# Reading the interface between a minibinder and a BolA/IbaG protein

The target is a bacterial protein of the BolA/IbaG family, associated with iron-sulfur metabolism, and the sequence here may be one domain of it. The site spans part of a beta sheet, the methionine-rich helical surface beside it and the nearby loops.

Target sequence: MTPEQVKLRIQEKLGPGTEAEIIDLTGTMDHYQAIIISPSFEGKMMMEQHRMVMGTLQAEIDSGEVHALTMRTFSPDQYKKYIGG

Starting minibinder, 93 residues: MSRAEEVKEIIKRVAKKNGITKYKIKEVEEGLSRGAVLILTKNGKLSFLALDIDFLDDDEVEELADEFIKEFKKSDEPVPYAFYKIIKKALQQ

The predicted pose of the binder on its target:
Amino acid sequence: MTPEQVKLRIQEKLGPGTEAEIIDLTGTMDHYQAIIISPSFEGKMMMEQHRMVMGTLQAEIDSGEVHALTMRTFSPDQYKKYIGG
Amino acid sequence: MSRAEEVKEIIKRVAKKNGITKYKIKEVEEGLSRGAVLILTKNGKLSFLALDIDFLDDDEVEELADEFIKEFKKSDEPVPYAFYKIIKKALQQ
């Protein structure tokens, strides 16, 4: 998958207001770093937020098309605190 | 101290805080990615948490490790979090 394909999948599955930046870490289109901000993460612990993202790509993770996905996840409120320092 | 050592020290501190005395931490490398993998065992079953050494900050490492260990303590089943298939394979050596 290209980084754009990964981004669009995550946005589609997690719903309106979801922003994602996807980096193809190795240039092989199977190792990604991601930063995801979504209203769907509000009230959820970080491990659940990560599981939600992995769930959007479960078929590709199972087939091995996605080898590695490392991520940072934020609700909009969490992200405001992160950038506000 | 290397970033890998810093990440491992955070994991060790979280394990101690949660009363976990039996665990392993392994470093794995896949291409340009480096991971620290926390391995916990209960009832002969393994639970894995893989953390990117270079991407996550200290608070994220601490929070993920704490959440994983707390779920591990509550369950007789392995905790699902491993999405690094290649890292998991390398740890079965």

All structures and outcomes here are computed, so they are plausible predictions that no measurement has verified. Each candidate is made from, and compared with, the best design so far, called the template.

## 1. Candidate p.Tyr81Phe

Carrying p.Tyr81Phe, the binder forms a predicted interaction with the target that matches the template's. Tyr81, in a binder loop, lies against target Met47, His50 and Met54 and hydrogen bonds to His50. Phenylalanine keeps the methionines and trades His50 for Arg51, which binder Pro80 stops resting against. The hydroxyl appears dispensable here, but a tie leaves the template unchanged.

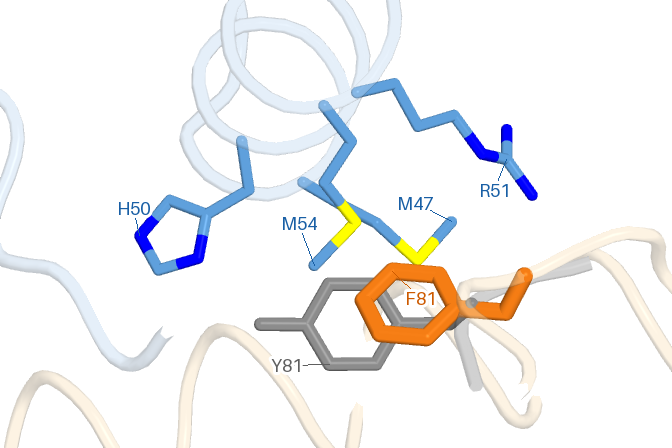
The p.Tyr81Phe change, with the old side chain gray, the new one orange, and target Met47, His50, Arg51 and Met54 blue. Dashes in these pictures mark polar contacts in a single prediction; the discussion ignores those that don't recur across predictions.

## 2. Candidate p.Asp52His

Relative to the template, p.Asp52His seems to strongly disfavor complex formation in the model. Asp52, on the binder's third strand, sits against target Thr70, and with histidine the binder cannot be placed reliably. A bulkier ring may fit poorly where the short carboxylate meets the sheet.

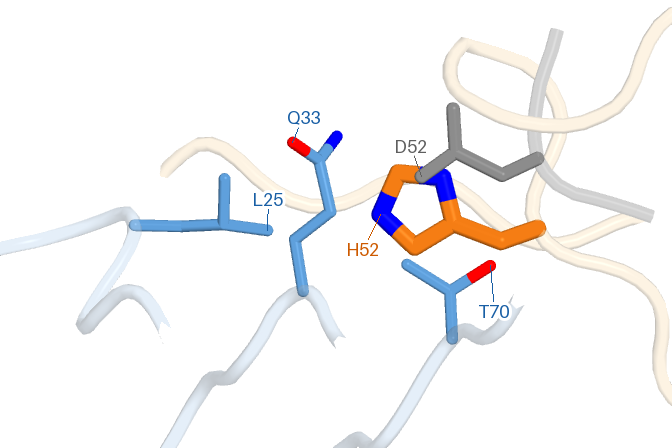
The p.Asp52His change beside target Leu25, Gln33 and Thr70.

## 3. Candidate p.Leu64Val

In predicted binding, p.Leu64Val makes the binder far inferior to the template. Leu64 reaches from the binder's second helix to target Met46, Met47 and His50, whereas the valine variant has no dependable pose. Valine is shorter and less suited to a helix, so it probably leaves this hydrophobic patch underfilled.

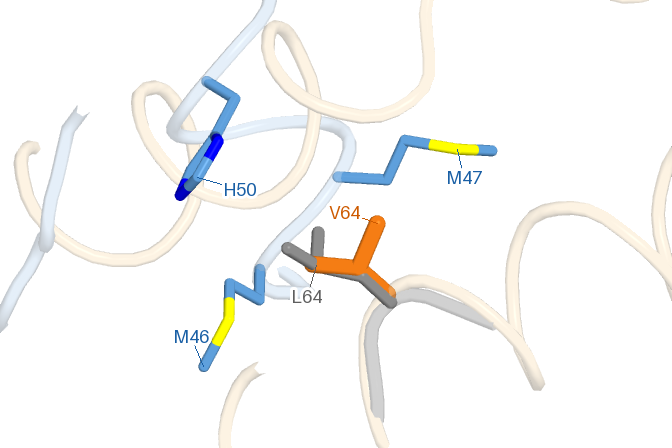
The p.Leu64Val variant laid onto the template's pose, with target Met46, Met47 and His50.

## 4. Candidate p.Phe55Thr

With p.Phe55Thr, the binder is expected to interact more weakly than the template does. Phe55 extends from a binder loop across the target's sheet, covering Gln33, Ala34, Thr70, Met71 and Arg72. Threonine leaves the docking uncertain, presumably because a small polar side chain cannot replace that broad aromatic face.

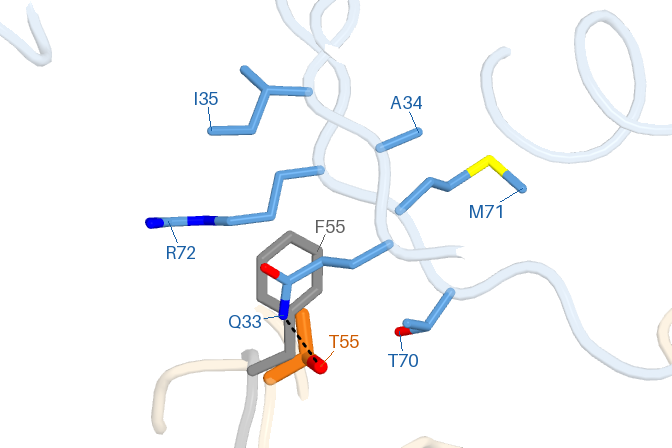
The p.Phe55Thr change among target Gln33, Ala34, Ile35, Thr70, Met71 and Arg72.

## 5. Candidate p.Tyr81His

Compared with the template, p.Tyr81His seems to leave modelled complex formation unaffected. Histidine retains target Met47 but gives up tyrosine's contacts with His50 and Met54, including the hydrogen bond. The contacts do not explain why this costs so little. The template keeps tyrosine.

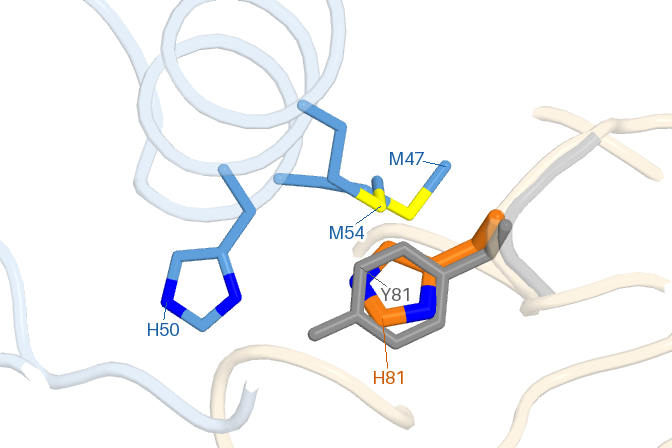
The p.Tyr81His change near target Met47, His50 and Met54.

## 6. Candidate p.Tyr81Glu

For binding the target, p.Tyr81Glu is predicted to make the binder much worse than the template. Tyrosine's contacts with target Met47, His50 and Met54 give way to an unresolved arrangement. Removing the ring and putting a negative charge among methionines is a likely cause.

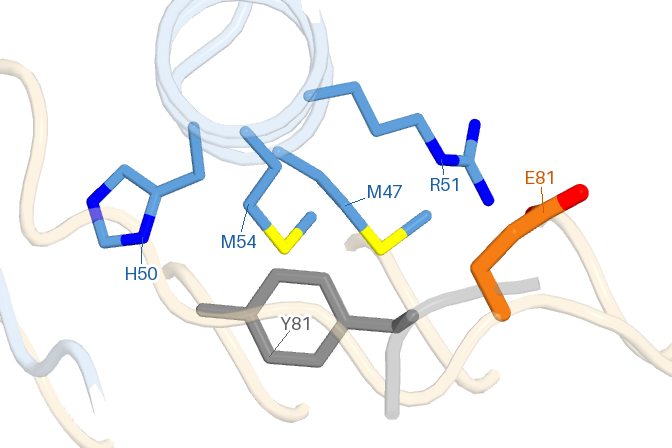
The p.Tyr81Glu variant laid onto the template's pose, with target Met47, His50, Arg51 and Met54.

## 7. Candidate p.Tyr84Lys

Carrying p.Tyr84Lys, the binder forms a stronger computed interaction than the template. Tyr84, in the binder's third helix, has no consistent partner on the target, while lysine hydrogen bonds to the backbone of target Asp62. Binder Glu30 also gains a hydrogen bond to target His31. Lysine's flexible chain plausibly brings a donor where the rigid ring could not. This candidate becomes the template.

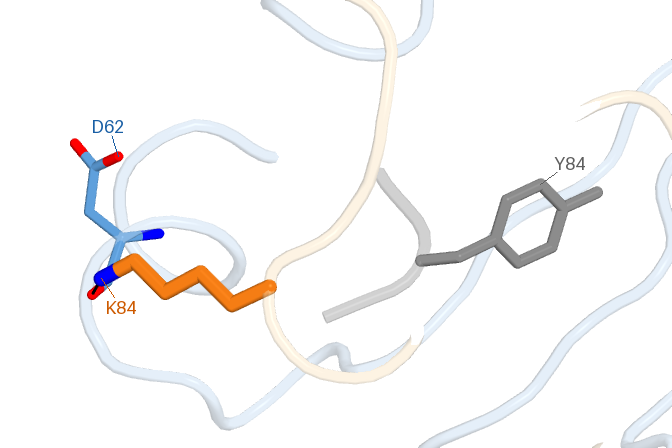
The p.Tyr84Lys change by target Asp62, with the old binder laid onto the new pose.

## 8. Candidate p.Tyr81Leu

Against the new template, p.Tyr81Leu is predicted to sharply disfavor complex formation. Where tyrosine meets target Met47, His50 and Met54, leucine yields no trustworthy placement. Hydrophobicity alone is apparently insufficient, and the earlier ties with phenylalanine and histidine suggest that a flat ring matters.

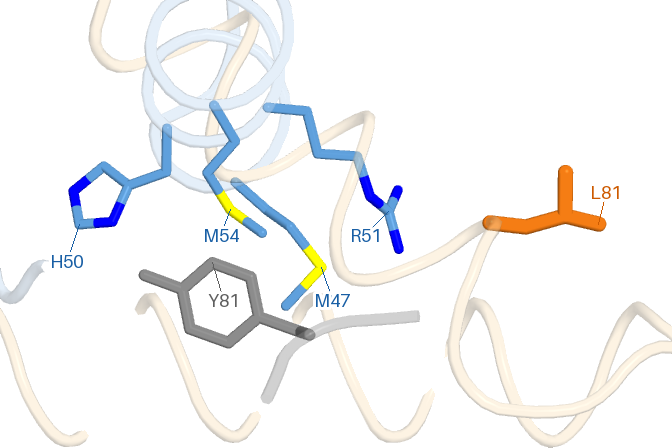
The p.Tyr81Leu variant laid onto the template's pose, with target Met47, His50, Arg51 and Met54.

## 9. Candidate p.Tyr81His

In modelled binding, p.Tyr81His, now alongside binder Lys84, makes the binder far inferior to the template. No reliable pose replaces tyrosine's fit against target Met47, His50 and Met54. The same change is neutral in candidate 5, and the contacts do not account for the difference. Histidine may be a marginal substitute whose tolerance depends on the surrounding sequence.

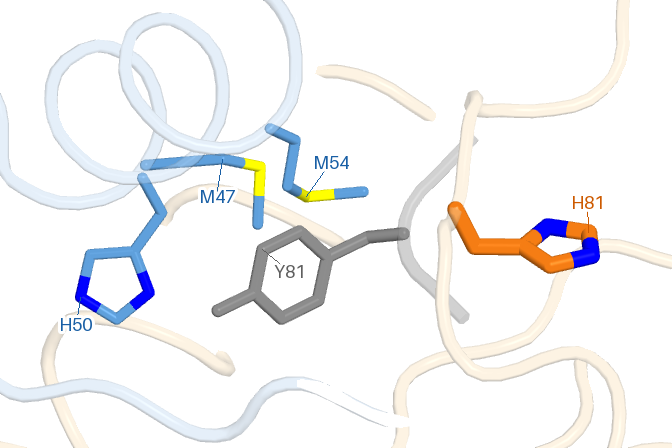
The p.Tyr81His variant laid onto the template's pose, with target Met47, His50 and Met54.

## 10. Candidate p.Lys85Gln

With p.Lys85Gln, the predicted interaction is about as strong as the template's. Lysine and glutamine both lean from the binder's third helix onto target His67, so this contact does not seem to need a positive charge. The change is not carried forward.

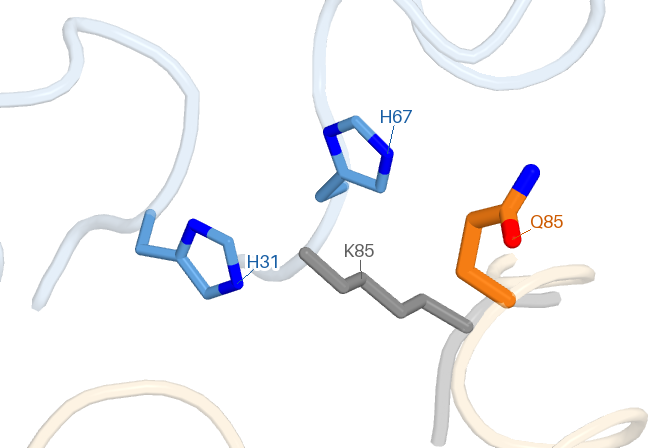
The p.Lys85Gln change with target His31 and His67.

## 11. Candidate p.Gly35Phe

Relative to the template, p.Gly35Phe seems to greatly favor complex formation in the model. Gly35, on the binder's second strand, makes no lasting target contact. Phenylalanine reaches target Thr70, and binder Asp52 gains a hydrogen bond to that same threonine. The ring may fill empty space and steady the polar pairing next to it. This candidate is the new template.

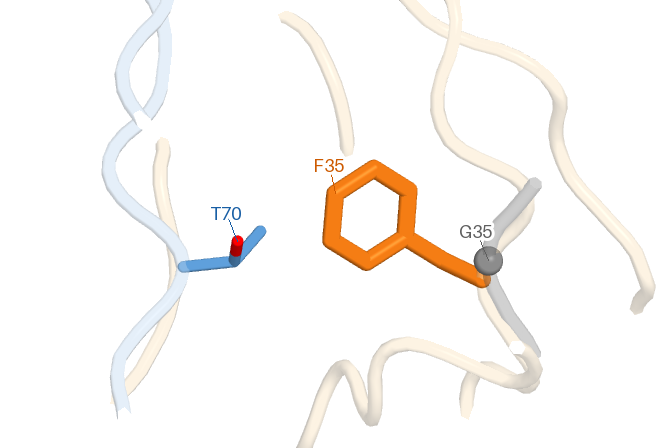
The p.Gly35Phe change beside target Thr70.

## 12. Candidate p.Glu67Leu

In expected binding, p.Glu67Leu puts the binder far below the template. Glu67, on the binder's second helix, lies along target Met45, Met46 and Met47 and hydrogen bonds to the backbone of Met46 and Met47. Its carboxylate probably caps the exposed amides at the start of that target helix. Leucine cannot accept such bonds, and its variant has no well-defined pose.

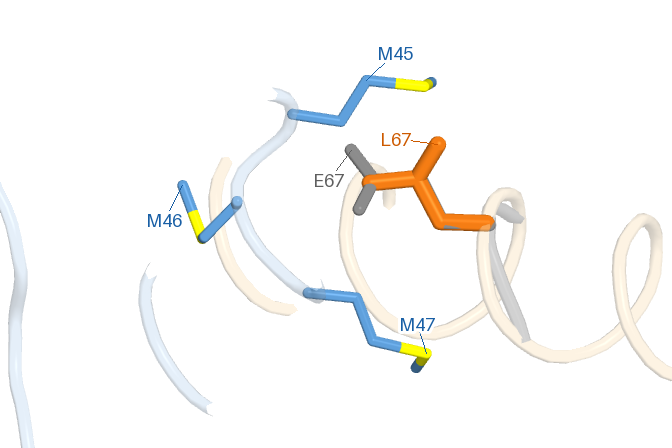
The p.Glu67Leu variant laid onto the template's pose, with target Met45, Met46 and Met47.

## 13. Candidate p.Lys85Glu

Carrying p.Lys85Glu, the binder matches the template in computed interaction strength. In this template Lys85 both touches and hydrogen bonds to target His67. Glutamate keeps the contact without the bond, while binder Leu32 settles against target Thr26. Even charge reversal appears tolerated, and the template stands.

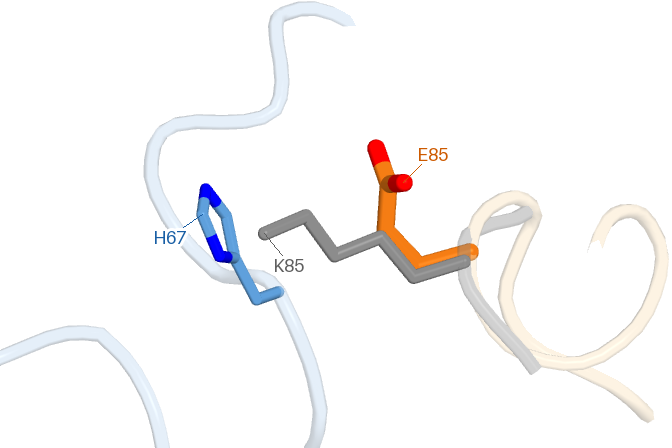
The p.Lys85Glu change next to target His67.

## 14. Candidate p.Leu32Phe

Next to the template, p.Leu32Phe seems to leave predicted complex formation unchanged. Leu32, in a binder loop, only grazes target Leu25 and Thr26, and phenylalanine rests more fully on Thr26. Extra contact with this target loop apparently adds little, so leucine stays.

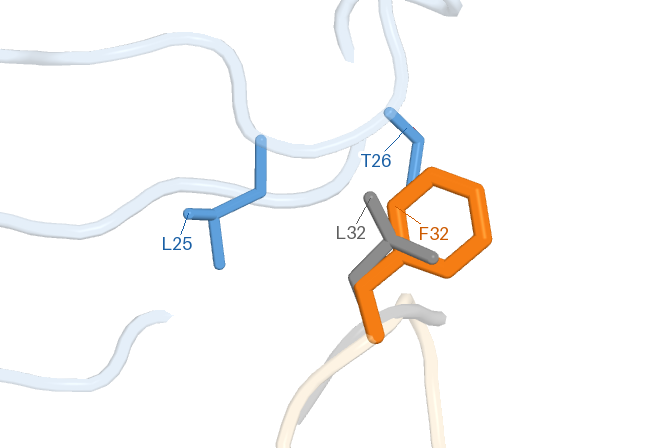
The p.Leu32Phe change near target Leu25 and Thr26.

## 15. Candidate p.Lys85Arg

In predicted binding, p.Lys85Arg makes the binder superior to the template. Arginine stays against target His67 but lacks lysine's hydrogen bond. Its flat guanidinium group could suit a histidine ring, although the contacts themselves do not explain the gain. Arg85 is carried forward into the template.

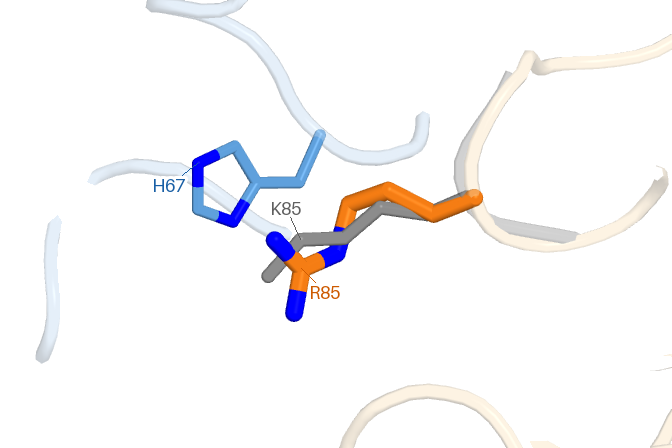
The p.Lys85Arg change beside target His67.

## 16. Candidate p.Arg85Pro

With p.Arg85Pro, the binder forms a modelled interaction on par with the template's. Proline also touches target His67, despite having neither arginine's charge nor its length. That argues against crediting the previous gain to anything unique to guanidinium. The template retains arginine.

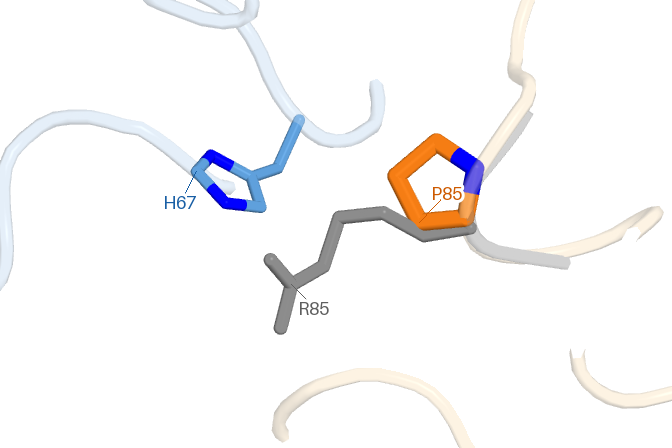
The p.Arg85Pro change with target His67.

## 17. Candidate p.Leu64Val

Relative to the current template, p.Leu64Val is predicted to disfavor complex formation. Valine holds on to target Met46 but loses leucine's contacts with Met47 and His50. The penalty is milder than in candidate 3, perhaps because the changes adopted since help hold the pose, and both results suggest that leucine's reach matters.

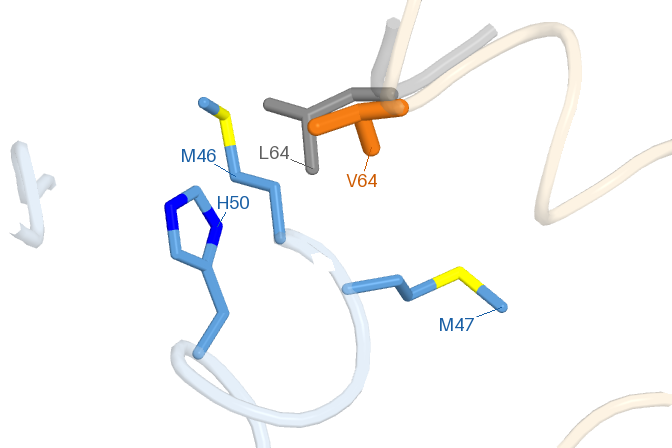
The p.Leu64Val change among target Met46, Met47 and His50.

## 18. Candidate p.Glu60His

In computed binding, p.Glu60His leaves the binder far inferior to the template. Glu60, on the binder's second helix, contacts target Met46 and forms a salt bridge with Arg72. Histidine still touches both, reaches target Phe74 and hydrogen bonds to the backbone of Thr73, but the salt bridge is gone. Elsewhere, binder Asp52 gains a hydrogen bond to target Gln33, and binder Phe55 loses target Ile35. The lost charge pairing, perhaps with that shift on the sheet, seems to outweigh the additions.

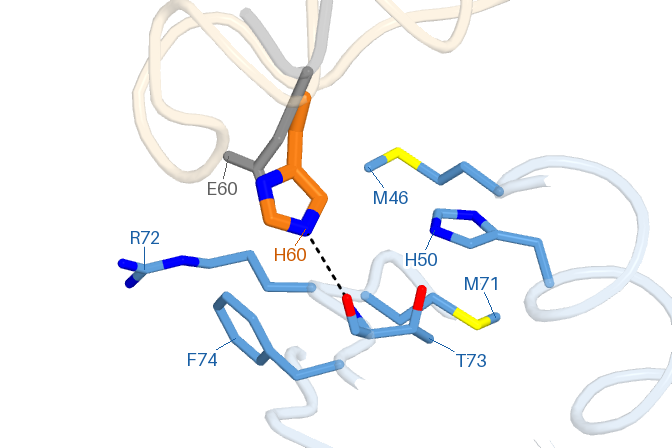
The p.Glu60His change with target Met46, His50, Met71, Arg72, Thr73 and Phe74.

## 19. Candidate p.Gly31Ser

Carrying p.Gly31Ser, the binder forms a weaker predicted interaction than the template. Gly31, in a binder loop, brushes target Thr26 and His31, while serine sits firmly against His31 alone. These contacts offer no clear explanation, though the loop may need glycine's backbone freedom. The change is dropped.

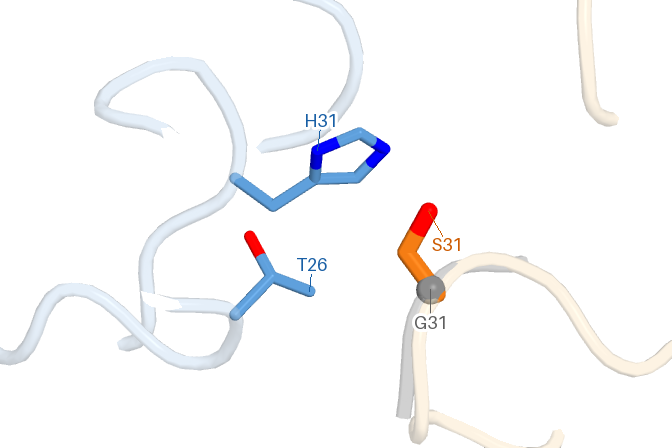
The p.Gly31Ser change near target Thr26 and His31.

## The resulting design and what the target wants

The best design overall is candidate 15, which combines p.Gly35Phe, p.Tyr84Lys and p.Lys85Arg and is predicted to bind far better than the start.

Final sequence: MSRAEEVKEIIKRVAKKNGITKYKIKEVEEGLSRFAVLILTKNGKLSFLALDIDFLDDDEVEELADEFIKEFKKSDEPVPYAFKRIIKKALQQ

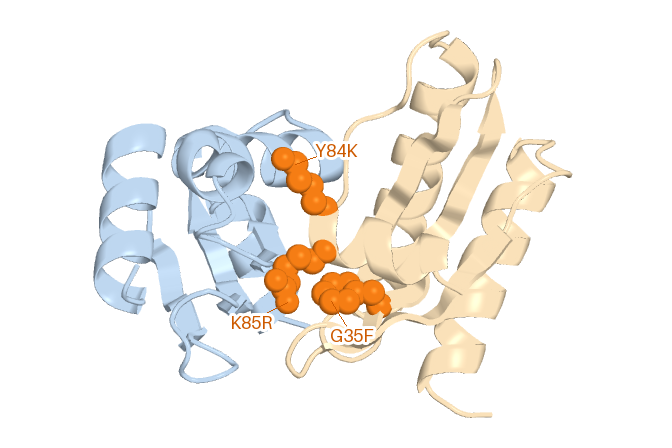
The whole final complex, with the target pale blue, the binder pale orange and the side chains that differ from the start as orange spheres.

The predictions favor a binder that covers both the helical patch and the sheet with well-fitted, largely nonpolar side chains. On the helical side, that means leucine at binder position 64 and an aromatic ring at 81, where phenylalanine matches tyrosine in the starting design and histidine is unreliable. On the sheet, it means Phe55 and Phe35. The latter gives the largest gain, although its contact with target Thr70 is not a steady feature of the final model. Binder Phe68 and Phe83 also line the interface but are untested.

Around these, the predictions favor precisely placed carboxylates: binder Asp52 at target Thr70, binder Glu60 at target Arg72, and binder Glu67 at the backbone of target Met46 and Met47. Lysine is preferred to tyrosine at binder position 84, though its bond to target Asp62 is likewise not evident in the final model. Position 85 accepts varied chemistry against target His67, with arginine ahead of lysine and proline level with arginine, and position 32 takes leucine or phenylalanine.

The changes the predictions count against are shrinking the binder's Leu64 or Phe55, putting leucine or glutamate at 81, swapping those carboxylates for histidine or leucine as tried here, and replacing Gly31 with serine. Added contacts do not by themselves make up for losing a side chain whose shape or charge suits the site.